The target is a DUF3794 domain-containing protein from Clostridium.

Target sequence: MENSLNTHSIKYIGISSPYKYSTSNFKLFNVFHLAKIKIKDYHIENIIQIKSDINILNHNIIKTPKGTSCEGCIFTGNKLFFTGNIDFSIQYVLNNDLNKICIYKSREFFVESIQLPEYFSCNSNITLSTNIIDIDCTQLDSSKIYLTFTLYVEANL

Starting binder sequence: DLEEAFERLLRDLERERRRARSLAELAERSRERVREFKRAVYEEVARSAGDMDRLRRLQRMYDAALVAFARSLRRFLAELRRRRR

All structures and binding effects described here are predicted by computation, and none has been measured.

The first mutant makes two changes in the binder's second helix: Ala24 to Arg and Tyr42 to Leu. Ala24 only grazes the target's Tyr21, while Tyr42 rests on its Thr138. The pair is predicted to improve binding and becomes the best design so far. Arg24 reaches a target loop and hydrogen-bonds to the backbone of Tyr19, and Leu42 keeps the Thr138 contact with less bulk. Either change could account for the gain.

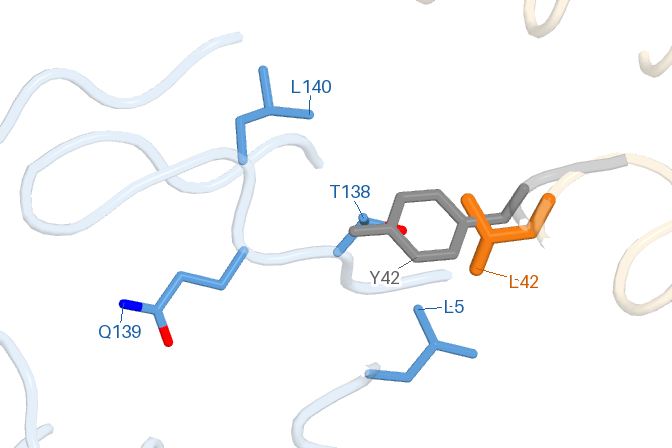
Tyr42 to Leu near the target's Thr138, Gln139 and Leu140, with the old side chain gray, the new one orange and target residues blue. The close-ups each come from a single predicted structure, whose polar contacts are dashed; the text goes by what most predictions agree on, which may be fewer bonds.

In the binder's third helix, Leu77 to Phe is combined with Arg81 to Glu. Leu77 lies against the target's Thr23 and Ser24, which Arg81 just brushes. Predicted binding is about the same. Phe77 extends to the target's Ser22, but Glu81 makes no lasting contact and the binder's Leu73 loses the target's Tyr21. Neither change is kept.

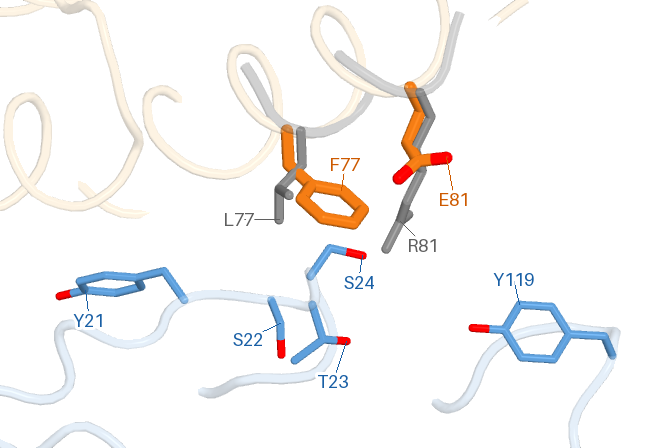
Leu77 to Phe and Arg81 to Glu, with the target's Tyr21 through Ser24.

Next comes Tyr62 to Leu, also in the third helix. The tyrosine packs against the target's Phe32, Asp136 and Thr148 and makes a backbone hydrogen bond with Asn30. This mutant is predicted to bind more tightly and is now the best design so far. Leucine retains only the Phe32 and Asn30 contacts, but others shift: the binder's Leu42 trades Thr138 for Asp136, its Val45 meets Tyr146, and its Arg74 bonds to the Ser24 backbone, while its Leu55 and Leu58 lose some packing. A smaller side chain may let the helices settle better against the target's strands.

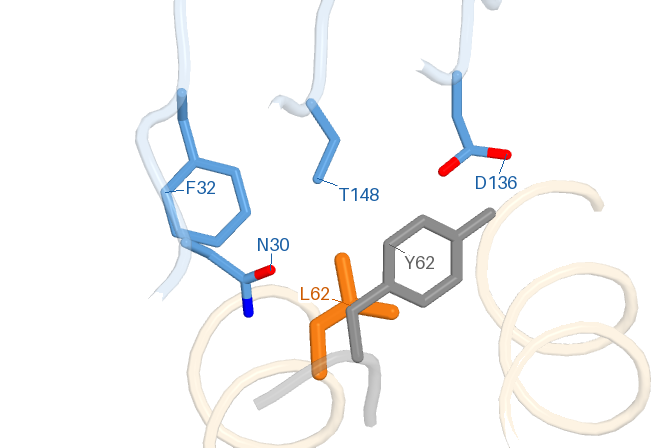
Tyr62 to Leu, with the target's Asn30, Phe32, Asp136 and Thr148.

Arg31 to Glu and Arg74 to Trp are tried together. Arg31 hydrogen-bonds to the target's backbone at Ile133, and Arg74 both packs against Ser24 and Phe26 and bonds to their backbone. The pair is predicted to impair binding severely and is dropped. No reliable bound arrangement emerges, so new contacts cannot be assigned. Glutamate cannot donate a hydrogen bond and may be repelled by the target's Asp134, while rigid tryptophan is a poor mimic of arginine. The blame cannot be divided between them.

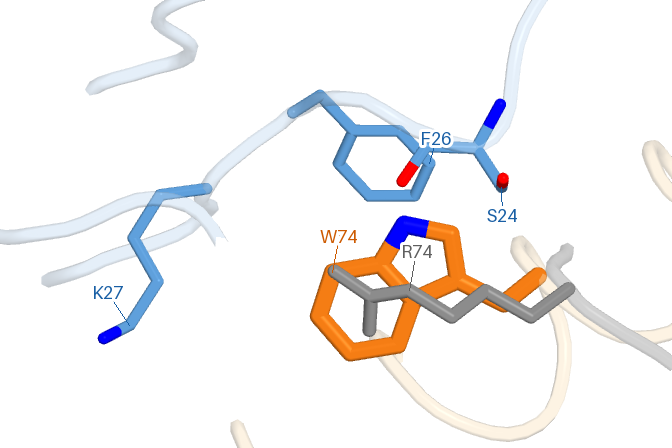
Arg74 to Trp, laid onto the earlier design's pose, with the target's Ser24, Phe26 and Lys27.

Leu66 to Val shortens a third-helix residue that touches the target's Phe29, Asn30 and Thr150. The score is essentially level, so leucine stays. Valine touches Leu28 and Phe29 instead, and the binder's Ala70 also meets Leu28, which may make up for the lost contacts.

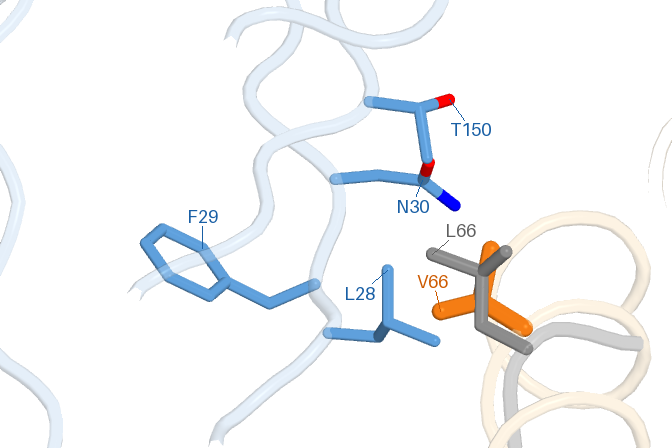
Leu66 to Val, with the target's Leu28, Phe29, Asn30 and Thr150.

Ala27 to Ser adds a hydroxyl where the second helix rests on the target's Tyr21. Binding is predicted to change little, and the mutant is not adopted. Serine packs on the same ring, probably because it is nearly as small as alanine.

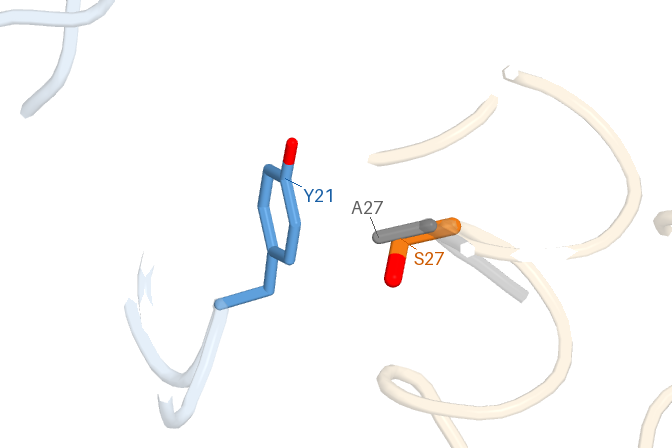
Ala27 to Ser beside the target's Tyr21.

Arg24 to Ala reverses an earlier change at the residue that bonds to the target's Tyr19 backbone. The mutant is neither superior nor inferior by the score, and arginine is retained. Alanine makes no consistent contact, so that bond appears dispensable. This suggests that Leu42 supplied most of the first mutant's gain.

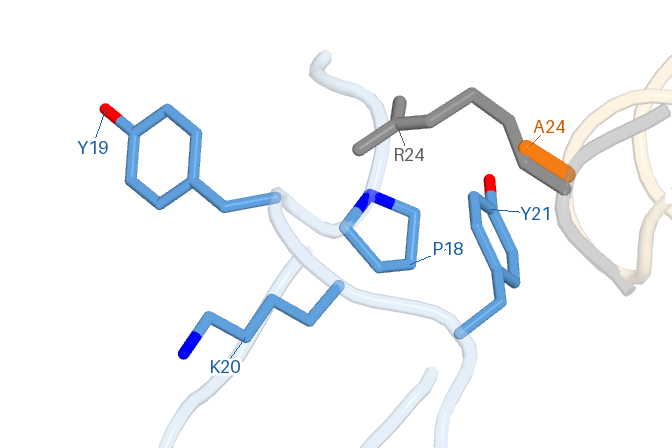
Arg24 to Ala, with the target's Pro18 through Tyr21.

Leu55 to His and Arg81 to Ser alter opposite ends of the third helix. Leu55 packs against the target's Tyr146, and Arg81 grazes its Ser24. Predicted binding holds steady, and neither is carried forward. His55 only skims the target's Leu140 and Ser81 has no stable partner, but the binder's Leu42 picks up Tyr146, perhaps compensating.

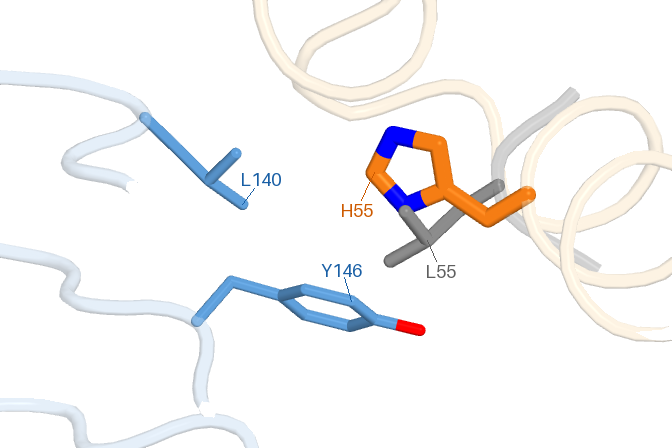
Leu55 to His, with the target's Leu140 and Tyr146.

Leu62 to Ile moves the branch point of a residue that packs on the target's Phe32 and makes a backbone bond with Asn30. The two designs score alike, so leucine remains. Isoleucine keeps Phe32 but loses the bond, suggesting that a medium-sized aliphatic side chain matters more here than its exact shape.

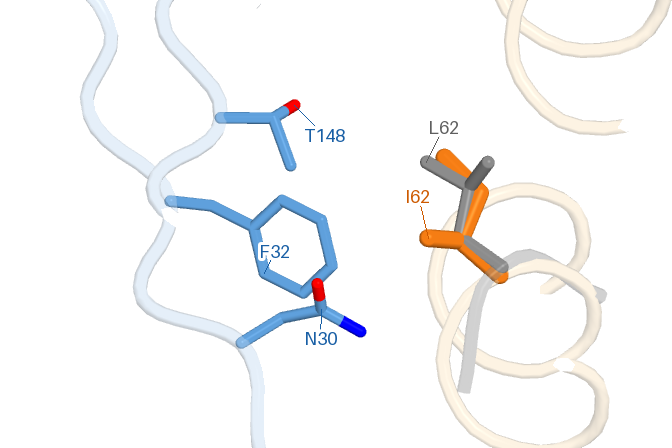
Leu62 to Ile, with the target's Asn30, Phe32 and Thr148.

Another mutant pairs Arg31 to Phe with Leu42 to Val. Arg31 bonds to the target's Ile133 backbone, and Leu42 lies against its Asp136. No clear difference in binding is predicted, and the pair is set aside. Phe31 packs on Ile133, Asp134 and Thr150, while Val42 touches Asp136 and Thr138. Packing may substitute for the hydrogen bond, so arginine does not seem essential at position 31.

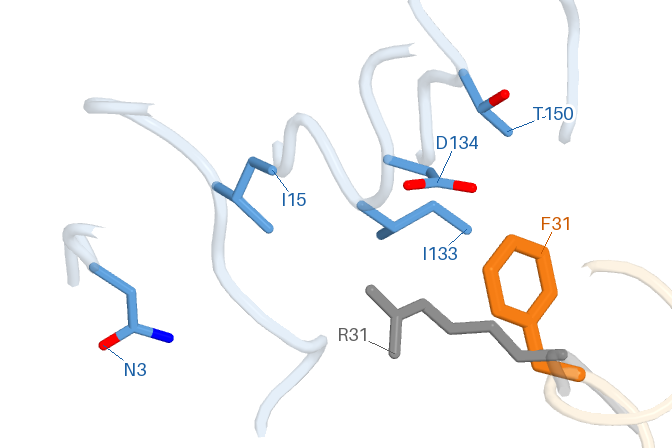
Arg31 to Phe, with the target's Ile133, Asp134 and Thr150.

Ala27 to Ser returns with Leu77 to Met. The old residues touch the target's Tyr21 and its Thr23 and Ser24, respectively. The mutant is predicted to bind about as tightly and is not kept. Ser27 now hydrogen-bonds to Tyr21 and Met77 also reaches Phe26, but such additions along a loop may do little more than displace water.

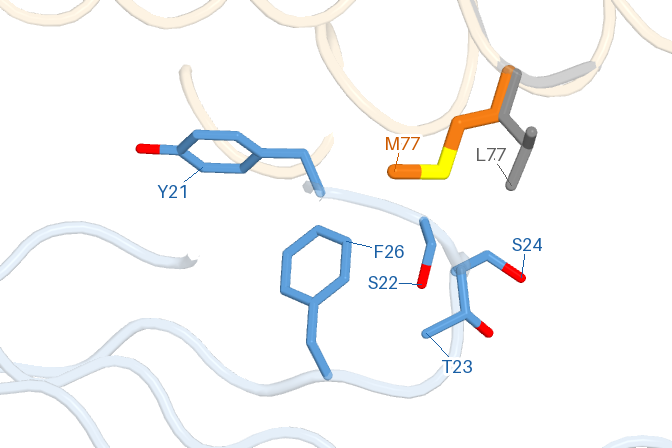
Leu77 to Met, with the target's Tyr21 through Ser24 and Phe26.

Phe69 to Tyr adds a hydroxyl to a third-helix ring that sits on the target's Leu28. The predicted effect is negligible, and phenylalanine stays. Tyrosine packs the same way, and its hydroxyl finds no hydrogen-bond partner on the target.

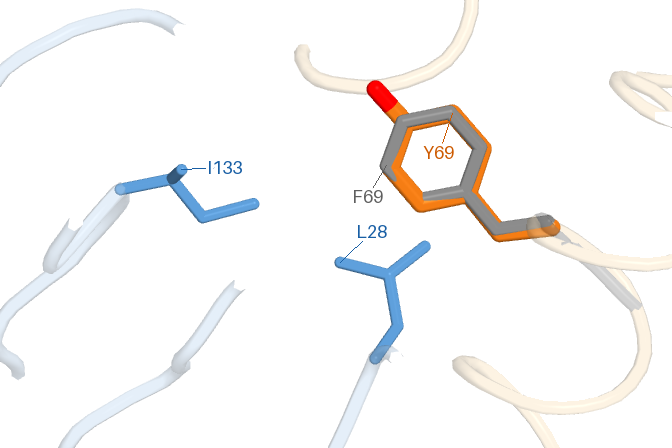
Phe69 to Tyr, with the target's Leu28 and Ile133.

Asp63 to Tyr and Ala70 to Met both enlarge third-helix residues. Asp63 hydrogen-bonds to the target's Asn30 and packs on Phe32, while Ala70 touches Phe26. This mutant is predicted to bind more weakly and is discarded. Met70 spreads across Phe26, Lys27 and Leu28, but Tyr63 makes only glancing contacts, and the binder's Leu62 and Leu66 also lose Asn30. The loss of the Asn30 network is a plausible cause, though either change could be responsible.

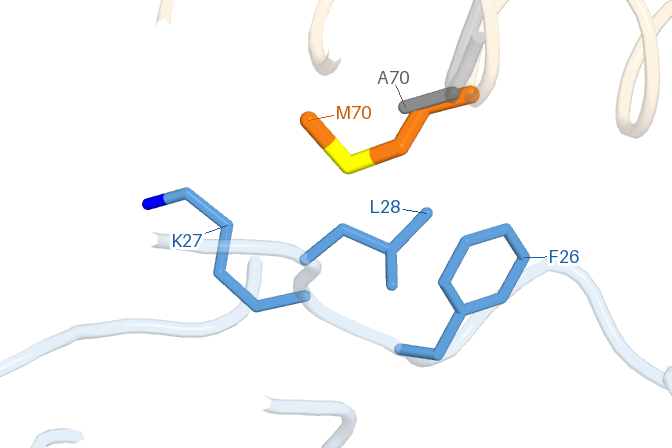
Ala70 to Met, with the target's Phe26, Lys27 and Leu28.

Leu23 to Met and Leu77 to Met replace the leucines that face the target's Tyr21 and its Thr23 and Ser24, respectively. Predicted binding hardly moves, so both leucines remain. Met23 keeps Tyr21, and Met77 shifts to Ser22 and Thr23. This loop seems to accommodate hydrophobic side chains of varied shape.

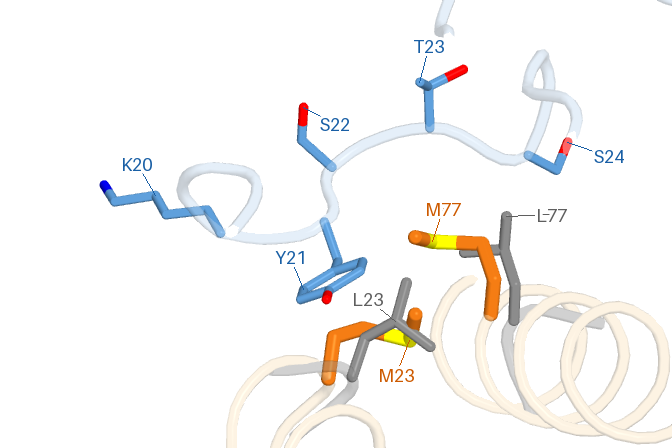
Leu77 to Met and Leu23 to Met, with the target's Lys20 through Ser24.

Leu66 to Ala is combined with Arg81 to His. Leu66 contacts the target's Phe29, Asn30 and Thr150, whereas Arg81 only brushes Ser24. The score is again comparable, and neither change is kept. Ala66 makes faint contacts and His81 no steady ones. As with valine at 66, the binder's Ala70 gains the target's Leu28 and its Leu42 gains Tyr146, which may offset the loss.

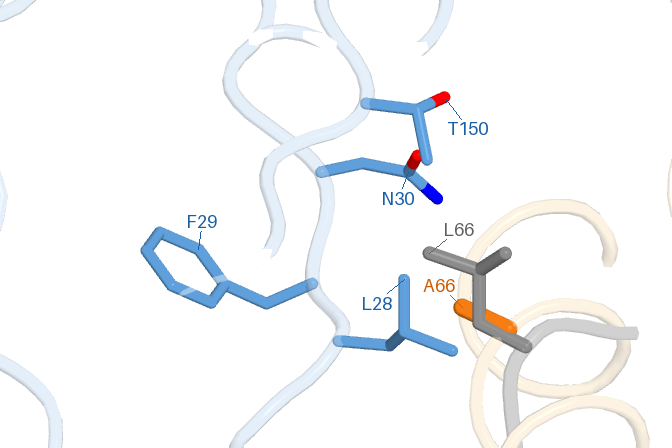
Leu66 to Ala, with the target's Leu28, Phe29, Asn30 and Thr150.

Ala46 to Gln lengthens a second-helix residue that lightly touches the target's Thr138, Gln139 and Leu140. Binding is predicted to stay much the same, and alanine is retained. Glutamine packs on Thr138 and bonds to the Gln139 backbone, and the contacts do not explain why this brings no gain.

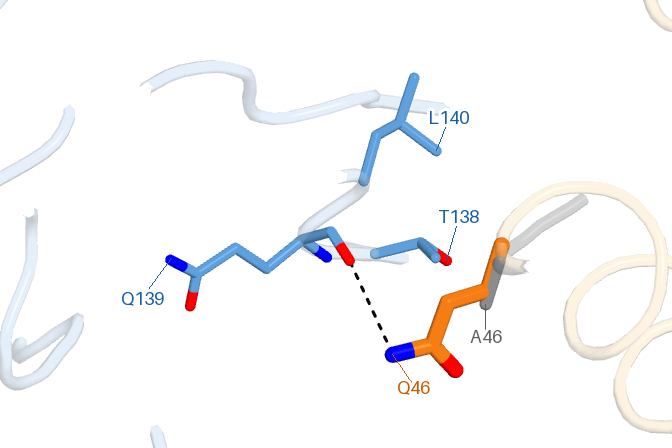
Ala46 to Gln, with the target's Thr138, Gln139 and Leu140.

The best design overall carries Ala24 to Arg, Tyr42 to Leu and Tyr62 to Leu. It has a confidently modelled interface and is predicted to bind more tightly than the starting binder.

Final binder sequence: DLEEAFERLLRDLERERRRARSLRELAERSRERVREFKRAVLEEVARSAGDMDRLRRLQRMLDAALVAFARSLRRFLAELRRRRR

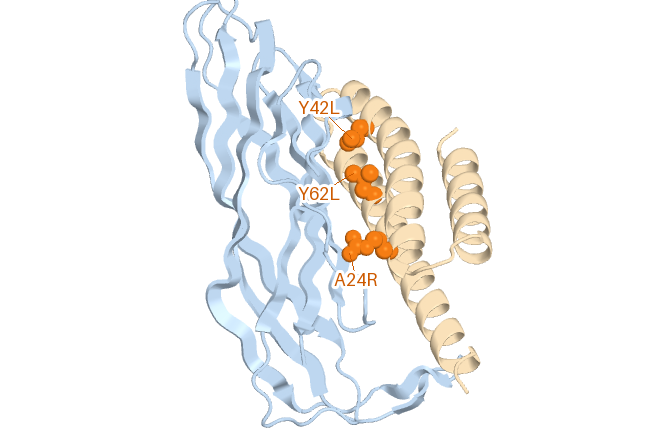
The whole final complex, with the target pale blue, the binder pale orange and the side chains that differ from the start as orange spheres.

Against this target, the predictions favor medium-sized aliphatic side chains over tyrosine at binder position 62, facing the target's Phe32, and probably at 42, near its Asp136 and Thr138. They favor keeping Asp63 on the target's Asn30, a small residue at 70, and Arg74 along the backbone of Ser24 and Phe26, although these were only changed in pairs. The binder's Arg35 and Lys38 form modelled salt bridges with the target's Asp134, and Lys38 also with Asp136, but neither was varied.

Aromatic rings at binder position 69 suit the target's Leu28, and hydrophobic residues at 23 and 77 suit its loop from Tyr21 to Ser24. Positions 24, 27, 46, 55, 66 and 81 tolerate the substitutions tried, with no predicted gain from extra hydrogen bonds alone. The combinations to avoid are bulky residues at both 63 and 70 and, above all, glutamate at 31 with tryptophan at 74.